Antibody Fv design against a Bacillales 2Fe-2S ferredoxin-type protein

The starting design was an antibody Fv whose heavy and light variable domains both rested on the target, a 2Fe-2S ferredoxin-type domain-containing protein from Bacillales. All structures and effects on binding described here came from a prediction model, and none was measured.

Target sequence: MSMSLKEREHYPVSIILSDHKVSFQADPDEYLLYEALRAGVEWPRACDQGWCLACAARIIEGAVDHSGAYLYYPEDLKEGFVLMCSAKPCSPLTLSHDPHQTRREIVQHRLEKGLLTKAYPKPGWRRGPAKGE

Starting design: VH: EVQLQESGPSLVKPSQTLSLTCSVTGDSIYGRLWSWIRKFPGNKLEYMGYILSSGSTNYHPSLKSRISITRDTSKNQYYLQLNSVTTEDTATYYCASNLQAVWGAGTTVTVSS VL: DIVLTQSPATLSVTPGDSVSLSCRASQSVETFLHWYQQKSHESPRLLIKYSNWRASGIPSRFSGSGSGTDFTLSINSVETEDFGMYFCQQSQGLPYTFGGGTKLEIK

In silico complex, binder last:
Amino acid sequence: MSMSLKEREHYPVSIILSDHKVSFQADPDEYLLYEALRAGVEWPRACDQGWCLACAARIIEGAVDHSGAYLYYPEDLKEGFVLMCSAKPCSPLTLSHDPHQTRREIVQHRLEKGLLTKAYPKPGWRRGPAKGE
Amino acid sequence: EVQLQESGPSLVKPSQTLSLTCSVTGDSIYGRLWSWIRKFPGNKLEYMGYILSSGSTNYHPSLKSRISITRDTSKNQYYLQLNSVTTEDTATYYCASNLQAVWGAGTTVTVSS
Amino acid sequence: DIVLTQSPATLSVTPGDSVSLSCRASQSVETFLHWYQQKSHESPRLLIKYSNWRASGIPSRFSGSGSGTDFTLSINSVETEDFGMYFCQQSQGLPYTFGGGTKLEIK
Repeated sequence: MSMSLKEREHYPVSIILSDHKVSFQADPDEYLLYEALRAGVEWPRACDQGWCLACAARIIEGAVDHSGAYLYYPEDLKEGFVLMCSAKPCSPLTLSHDPHQTRREIVQHRLEKGLLTKAYPKPGWRRGPAKGE
Repeated sequence: EVQLQESGPSLVKPSQTLSLTCSVTGDSIYGRLWSWIRKFPGNKLEYMGYILSSGSTNYHPSLKSRISITRDTSKNQYYLQLNSVTTEDTATYYCASNLQAVWGAGTTVTVSS
Repeated sequence: DIVLTQSPATLSVTPGDSVSLSCRASQSVETFLHWYQQKSHESPRLLIKYSNWRASGIPSRFSGSGSGTDFTLSINSVETEDFGMYFCQQSQGLPYTFGGGTKLEIK
């Protein structure tokens, strides 16, 4: 009996939290939120679709793919924001998150730029699939 | 392009407070991680600590009782204070961004009577 | 604190030689290990991040490897501009720490 195994490259992810740091290996085909939750990290979430900003974090170093997010602006990338529920890793990452501050920061950033701070997708819209979905 | 520049005194007397400024151009300090690192005579590097956009800090345990890292987002600057210095604090002090991809030029501080 | 031990302390070579610098961690840092070069009178320069990711603008003669506790920086065909100090740094555990450095000098 033989099984075909496909090796997958995983990226190291480090998240600096207000009182500690966590790290894990993230599958590039999986949304960062789920990889963090699987590693035992509690994370704010609501829509899981990239429109409510509850899952926001800051990018300290690295690159992500937000193609699955409902509402992610080029300005958000310039300011170093990531929406964990709708971003897949493209490189090793170092992120930061403060559960009370980071959402306020992205909301304030969006307001200062005249961008929407939330939006509801049309019924039936979905972000791209995550692994196991 | 991000650029960092340290400024402050080059000579500080023992028991005084060392105060340094890092001025940042080409990026906002609000949303990132900003650190202080020093290099002792003999080429030994020490990561002193960092400040996040939230204002949260992390300090080297040996410095925790006398170090403070703060910021002023309106001036795009962040600061190091090191209290009660001794001659052992003589070093070149660097500010650095993120995962130390960008470093300031460094400023040499001598602690001496 | 996670202690990083670099060896050798000094490495004397002729330009054109290929060299390997060692960094060993007192406990696993996974792949959160980074390499810096510092030449005389200059600021440190990031060479390699996350064990084996070359930083932007770094020549391909520099490469890194390792995970866990044992890490290597390799310089294939050393050039005259490569002489100076090399430091490893870990970002797995707080506080972040540096190794003691390896001096690469001309033979």

Residues are numbered sequentially along each chain, without an antibody numbering scheme. Those marked heavy or light belong to the binder.

The Fv sat mainly across the target's strands. Light Phe32 covered target Pro12, Val13, Ser14 and Ser23, and the backbones of light Ser91 and Gln92 hydrogen-bonded to target Lys21. Target Glu61 formed a salt bridge with light Lys49 and lay against light Tyr50 and heavy Leu99. Heavy Leu33 rested on target Ile60, heavy Tyr50 and Leu52 met target Ile16, and heavy Tyr30 and Ser53 reached target Glu105 on a helix.

Mutant 1. The heavy Tyr30Arg + heavy Leu99Asp change seemed to hurt predicted binding. Heavy Tyr30 had lain against target Glu105, whereas the arginine formed a salt bridge with target Glu79 and came close to the positive target Arg58. The aspartate replaced leucine's neutral contact with a negative charge beside target Glu61. Each swap thus brought like charges together, which may have outweighed the new salt bridge.

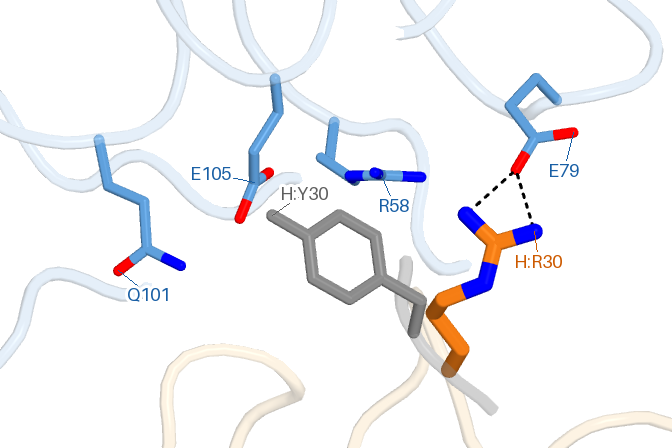
Heavy Tyr30Arg near target Arg58, Glu79 and Glu105, with the old side chain in gray, the new one in orange and target residues in blue. In every panel, a dashed line is a polar contact in that particular model; the text follows the consensus of the predictions, so the two can differ.

Mutant 2. Heavy Ser54Arg + light Tyr96Arg, compared with the best design so far, was predicted to reduce affinity sharply. Heavy Ser54 had sat against target Asp98, and light Tyr96 had grazed target Ile16 and Lys21. The mutant could not be placed reliably, so its contacts were unknown. A long arginine may have crowded the serine's site, or the other arginine may have been repelled by target Lys21.

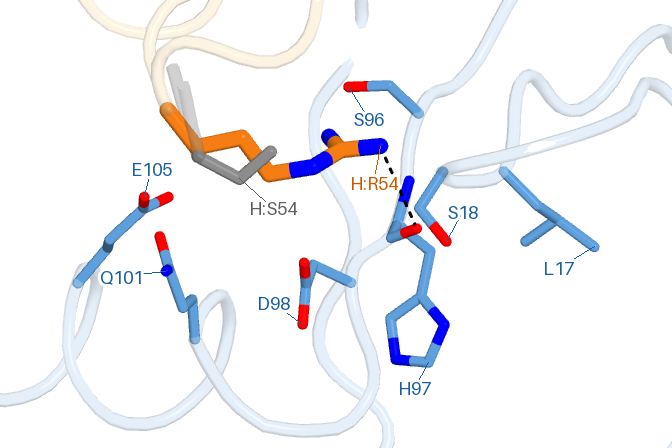
Heavy Ser54Arg with target Ser96, Asp98, Gln101 and Glu105.

Mutant 3. Introducing heavy Leu99Asn + light Tyr50His was expected to leave binding about the same. The asparagine hydrogen-bonded to target Glu61, which the leucine had only leaned on. The shorter histidine kept tyrosine's contact with target Pro92 and added target Pro12, but lost target Glu61 and the hydrogen bond to target Thr94. Gains and losses may have cancelled, and the starting design was kept.

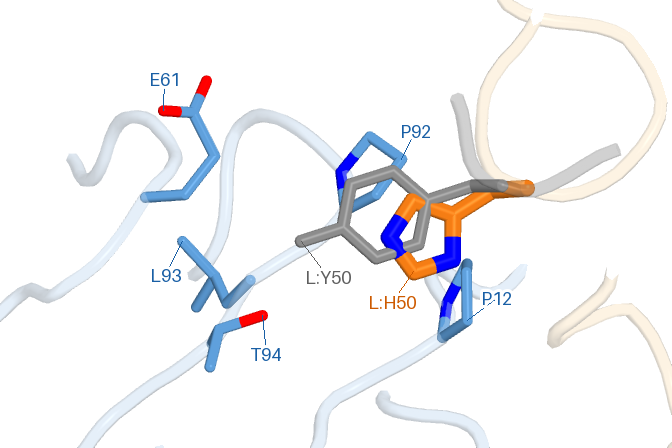
Light Tyr50His with target Pro12, Glu61, Pro92 and Thr94.

Mutant 4. Of the best design so far and the heavy Tyr30Ile + heavy Leu33Asn mutant, the former was by far the better predicted binder. The swaps removed the ring lying on target Glu105 and put a polar amide where leucine had covered target Ile60. No dependable binding position emerged. Losing that hydrophobic match was a plausible cause, though the swaps were not tested separately.

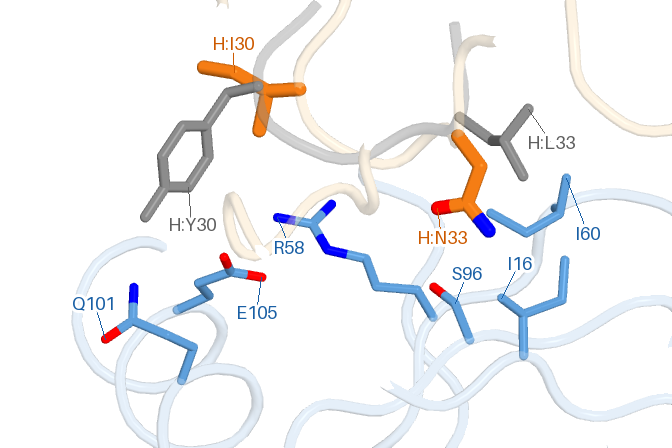
Heavy Leu33Asn and heavy Tyr30Ile with target Ile16, Arg58, Ile60 and Glu105.

Mutant 5. The heavy Leu33Ser + heavy Leu99Ser mutant was predicted to lose affinity. The serines still touched the leucines' partners, target Ile60 and Glu61 respectively, but such small polar side chains probably buried less surface. Heavy Tyr30 and Ser53 also lost their hold on target Glu105.

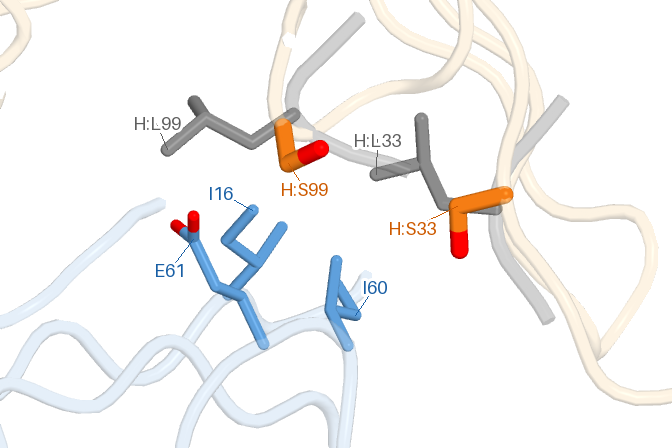
Heavy Leu99Ser and heavy Leu33Ser with target Ile16, Ile60 and Glu61.

Mutant 6. The light Glu30Leu + light Trp53Tyr change seemed to help predicted binding. The tyrosine kept tryptophan's packing on target Tyr11 and Pro92, gave up target Ser91, and added a hydrogen bond to target Glu9, presumably through its hydroxyl. Light Glu30 had only brushed target Ser23 and Gln25, and the leucine brushed just the former. The new bond was the most visible gain, although removing the charge could also have mattered. Heavy-chain contacts with target Glu105 and Ile16 loosened. This mutant became the best design so far.

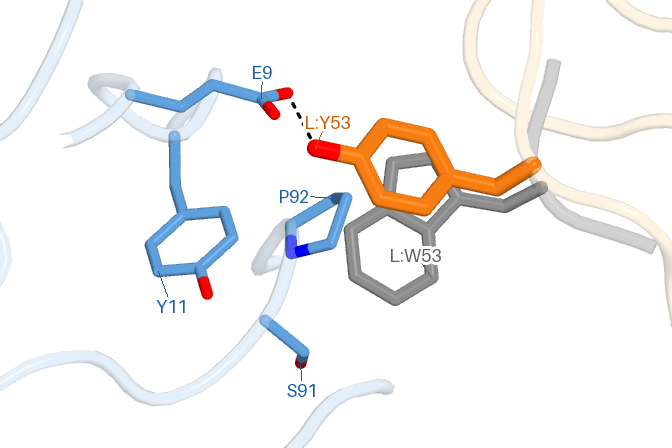
Light Trp53Tyr with target Glu9, Tyr11, Ser91 and Pro92.

Mutant 7. Heavy Tyr30Pro + heavy Leu99Asn, compared with the best design so far, was predicted to preserve affinity. Heavy Tyr30 had by now settled against target Arg58 and hydrogen-bonded to it, while the proline lay against target Glu79 instead. At heavy position 99, both leucine and asparagine only skimmed target Glu61 and nearby residues. The tyrosine's bond therefore looked dispensable, but neither swap was carried forward from this mutant.

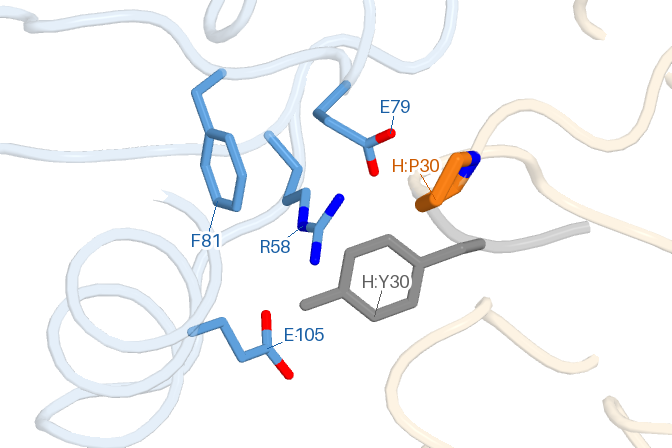
Heavy Tyr30Pro with target Arg58, Glu79, Phe81 and Glu105.

Mutant 8. Introducing heavy Asn98Met + light Tyr50Lys was expected to lower binding greatly. Heavy Asn98 had touched target Ile60 and hydrogen-bonded to its backbone, a bond that methionine's side chain cannot donate. Light Tyr50 had stacked on target Pro12 and Pro92 while bonding to target Glu61 and Thr94. The model found no convincing placement for the mutant. Lysine might have paired with the glutamate, but it lacked a flat ring for the prolines, so either swap could have been responsible.

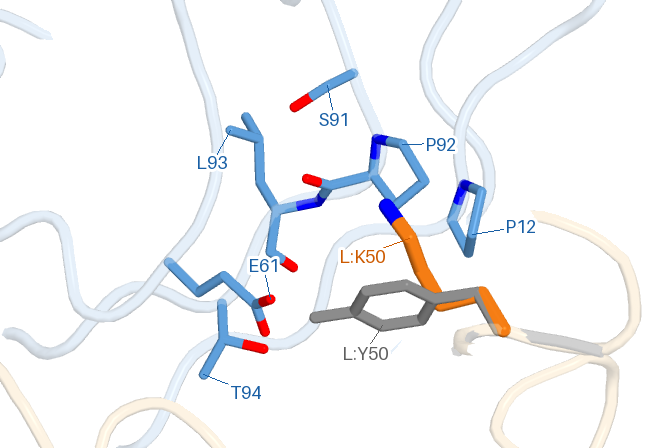
Light Tyr50Lys, laid onto the earlier design's pose, with target Pro12, Glu61, Pro92 and Thr94.

Mutant 9. Between the best design so far and the heavy Gly31Asn + light Tyr53Trp mutant, the former was the better predicted binder. Where glycine had made only glancing contact, the asparagine hydrogen-bonded to target Arg58 and Glu79. The restored tryptophan regained target Ser91 but lost the bond to target Glu9. The result fitted a preference for tyrosine there, though the asparagine may have carried its own cost, since glycine allows loop shapes that other residues resist.

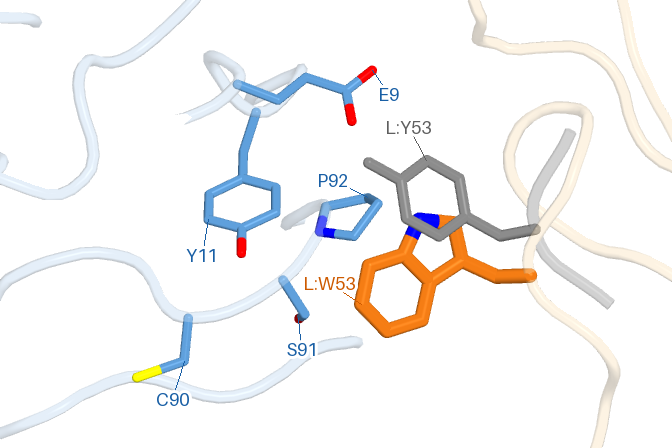
Light Tyr53Trp with target Glu9, Tyr11, Ser91 and Pro92.

Mutant 10. The heavy Leu52Phe + heavy Ser54His mutant was predicted to lose a great deal of affinity. Heavy Leu52 had lightly touched target Ile16, Ile60 and Ser96, and heavy Ser54 had skimmed target Gln101 and Glu105. With rings at both positions, the Fv had no well-defined position on the target. Those light contacts perhaps left less spare room than they suggested.

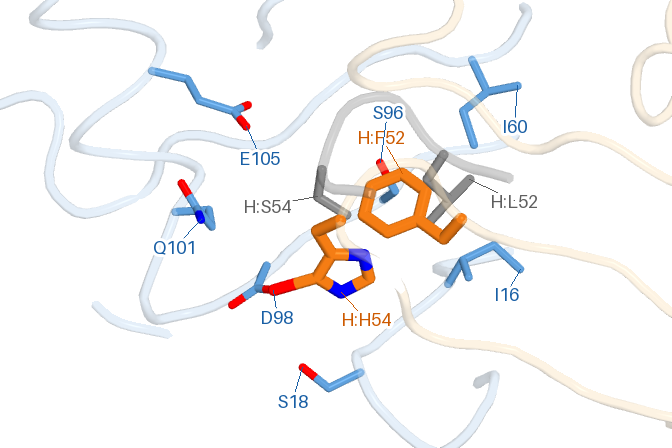
Heavy Leu52Phe and heavy Ser54His with target Ile16, Ile60, Ser96, Gln101 and Glu105.

Mutant 11. The heavy Tyr30Pro + light Tyr96Asp change seemed to improve predicted binding. Light Tyr96 had hardly reached target Ile16 and Lys21, whereas the aspartate formed a salt bridge with the lysine. Light Leu94 gained contact with target His20, while light Gln92 lost its backbone bond to target Lys21. The proline gave up tyrosine's hold on target Arg58 and only brushed target Lys78 and Gly80. Since it had also appeared in the neutral mutant 7, the salt bridge was the likelier, though unproven, source of the gain. Both swaps were carried forward.

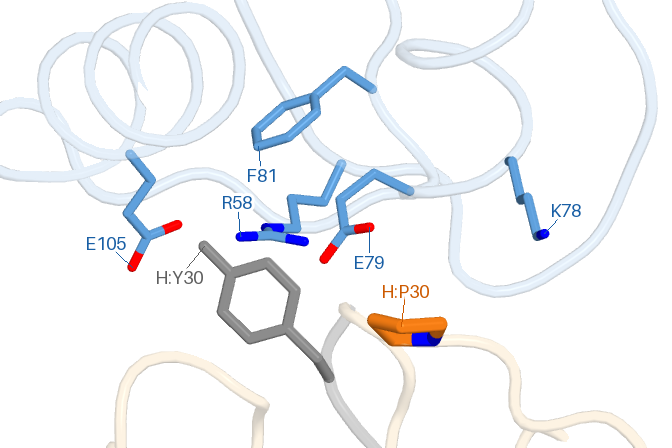
Heavy Tyr30Pro with target Arg58, Lys78, Glu79 and Glu105.

Mutant 12. Heavy Gly31Asn + heavy Ser56Arg, compared with the best design so far, was predicted to reduce affinity severely. The glycine had grazed target Ile60 and the serine target Asp98. The Fv shifted on the target, and neither new side chain found a stable partner. Added bulk in the two loops may have disturbed the fit, but the contacts did not reveal how.

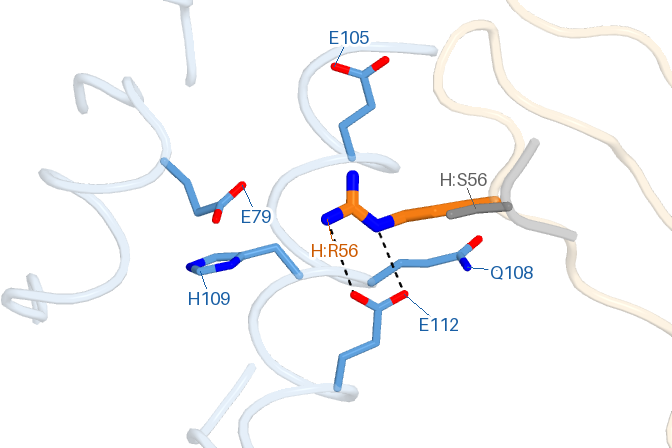
Heavy Ser56Arg, with the old binder laid onto the new pose, shown with target Glu79, Glu105, Gln108, His109 and Glu112.

Mutant 13. Introducing heavy Gly31Asn + light Leu94Asn was expected to lower binding. Light Leu94 had rested on target His20 and Lys21, probably covering the ring and the lysine's hydrocarbon stem, and heavy Gly31 had just reached target Ile60. Neither asparagine kept a lasting contact, and light Tyr50 lost its hydrogen bond to target Glu61. The lost leucine packing offered one explanation, but heavy Gly31Asn had also been present in two other weaker mutants.

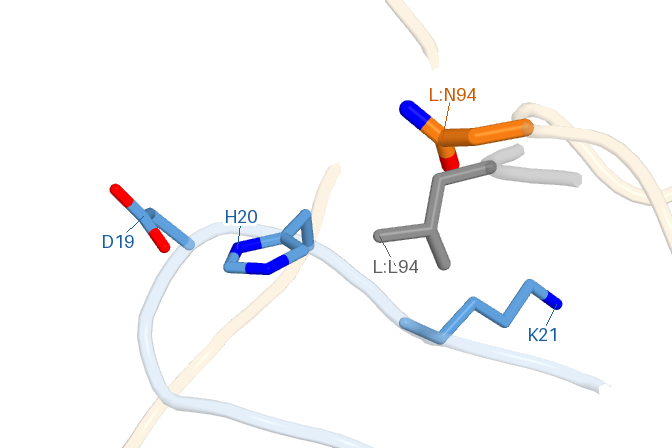
Light Leu94Asn with target Asp19, His20 and Lys21.

Mutant 14. Of the best design so far and the heavy Ser56Arg + heavy Leu99Asn mutant, the former was predicted to bind better. The arginine lay against target Ser18 and Asp98, extending the serine's faint contact without forming a salt bridge. The asparagine traded leucine's packing on target Glu61 for hydrogen bonds to target Glu61 and Thr94. These added contacts did not explain the decline. Suspicion fell more on the arginine, because the asparagine had appeared in two neutral mutants.

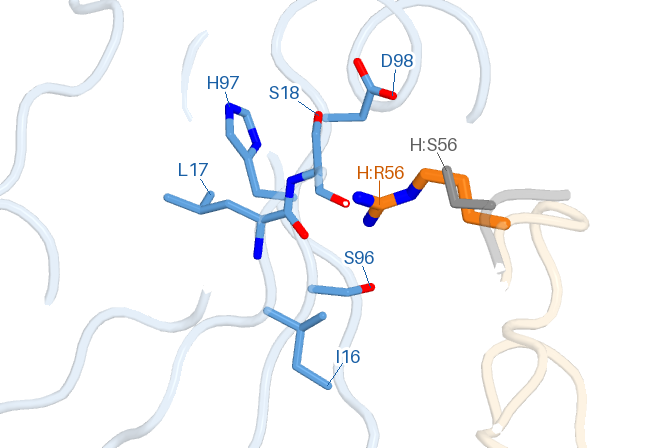
Heavy Ser56Arg with target Ile16, Ser18, Ser96 and Asp98.

The best design overall was mutant 11, carrying heavy Tyr30Pro + light Glu30Leu + light Trp53Tyr + light Tyr96Asp. It was predicted to bind better than the starting design, with moderate confidence in the modelled interface.

Final design: VH: EVQLQESGPSLVKPSQTLSLTCSVTGDSIPGRLWSWIRKFPGNKLEYMGYILSSGSTNYHPSLKSRISITRDTSKNQYYLQLNSVTTEDTATYYCASNLQAVWGAGTTVTVSS VL: DIVLTQSPATLSVTPGDSVSLSCRASQSVLTFLHWYQQKSHESPRLLIKYSNYRASGIPSRFSGSGSGTDFTLSINSVETEDFGMYFCQQSQGLPDTFGGGTKLEIK

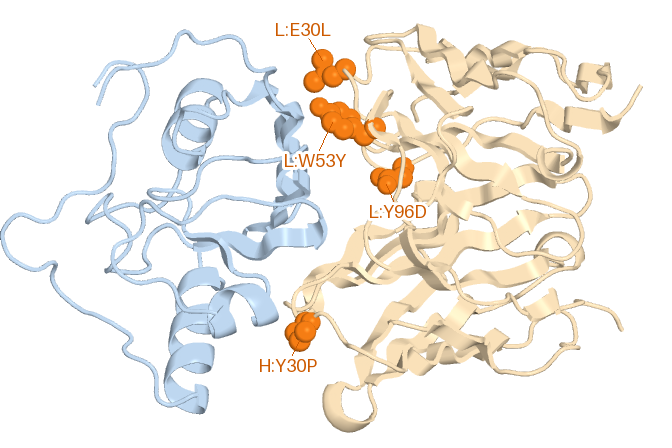
The whole final complex, with the target in pale blue, the binder in pale orange and side chains that differ from the start as orange spheres.

The predictions favored an interface carried mostly by the light chain. Its aromatic residues covered the target's strands: light Phe32 over target Pro12 to Ser14, light Tyr50 against target Pro12 and Pro92 with bonds to target Glu61 and Thr94, and light Tyr53 reaching target Glu9. Opposite charges met where light Lys49 paired with target Glu61 and light Asp96 with target Lys21, beside the hydrophobic light Leu94. On the heavy chain, the favored arrangement kept Leu33 and Asn98 on target Ile60 and a neutral leucine, or possibly asparagine, at position 99 beside target Glu61.

The predictions weighed against like charges near target Lys21, Arg58 or Glu61, against polar replacements for heavy Leu33 or light Leu94, and against larger side chains at heavy positions 31, 52, 54 and 56. Extra hydrogen bonds did not reliably help. Because every mutant carried two swaps, these preferences for individual positions remained inferences.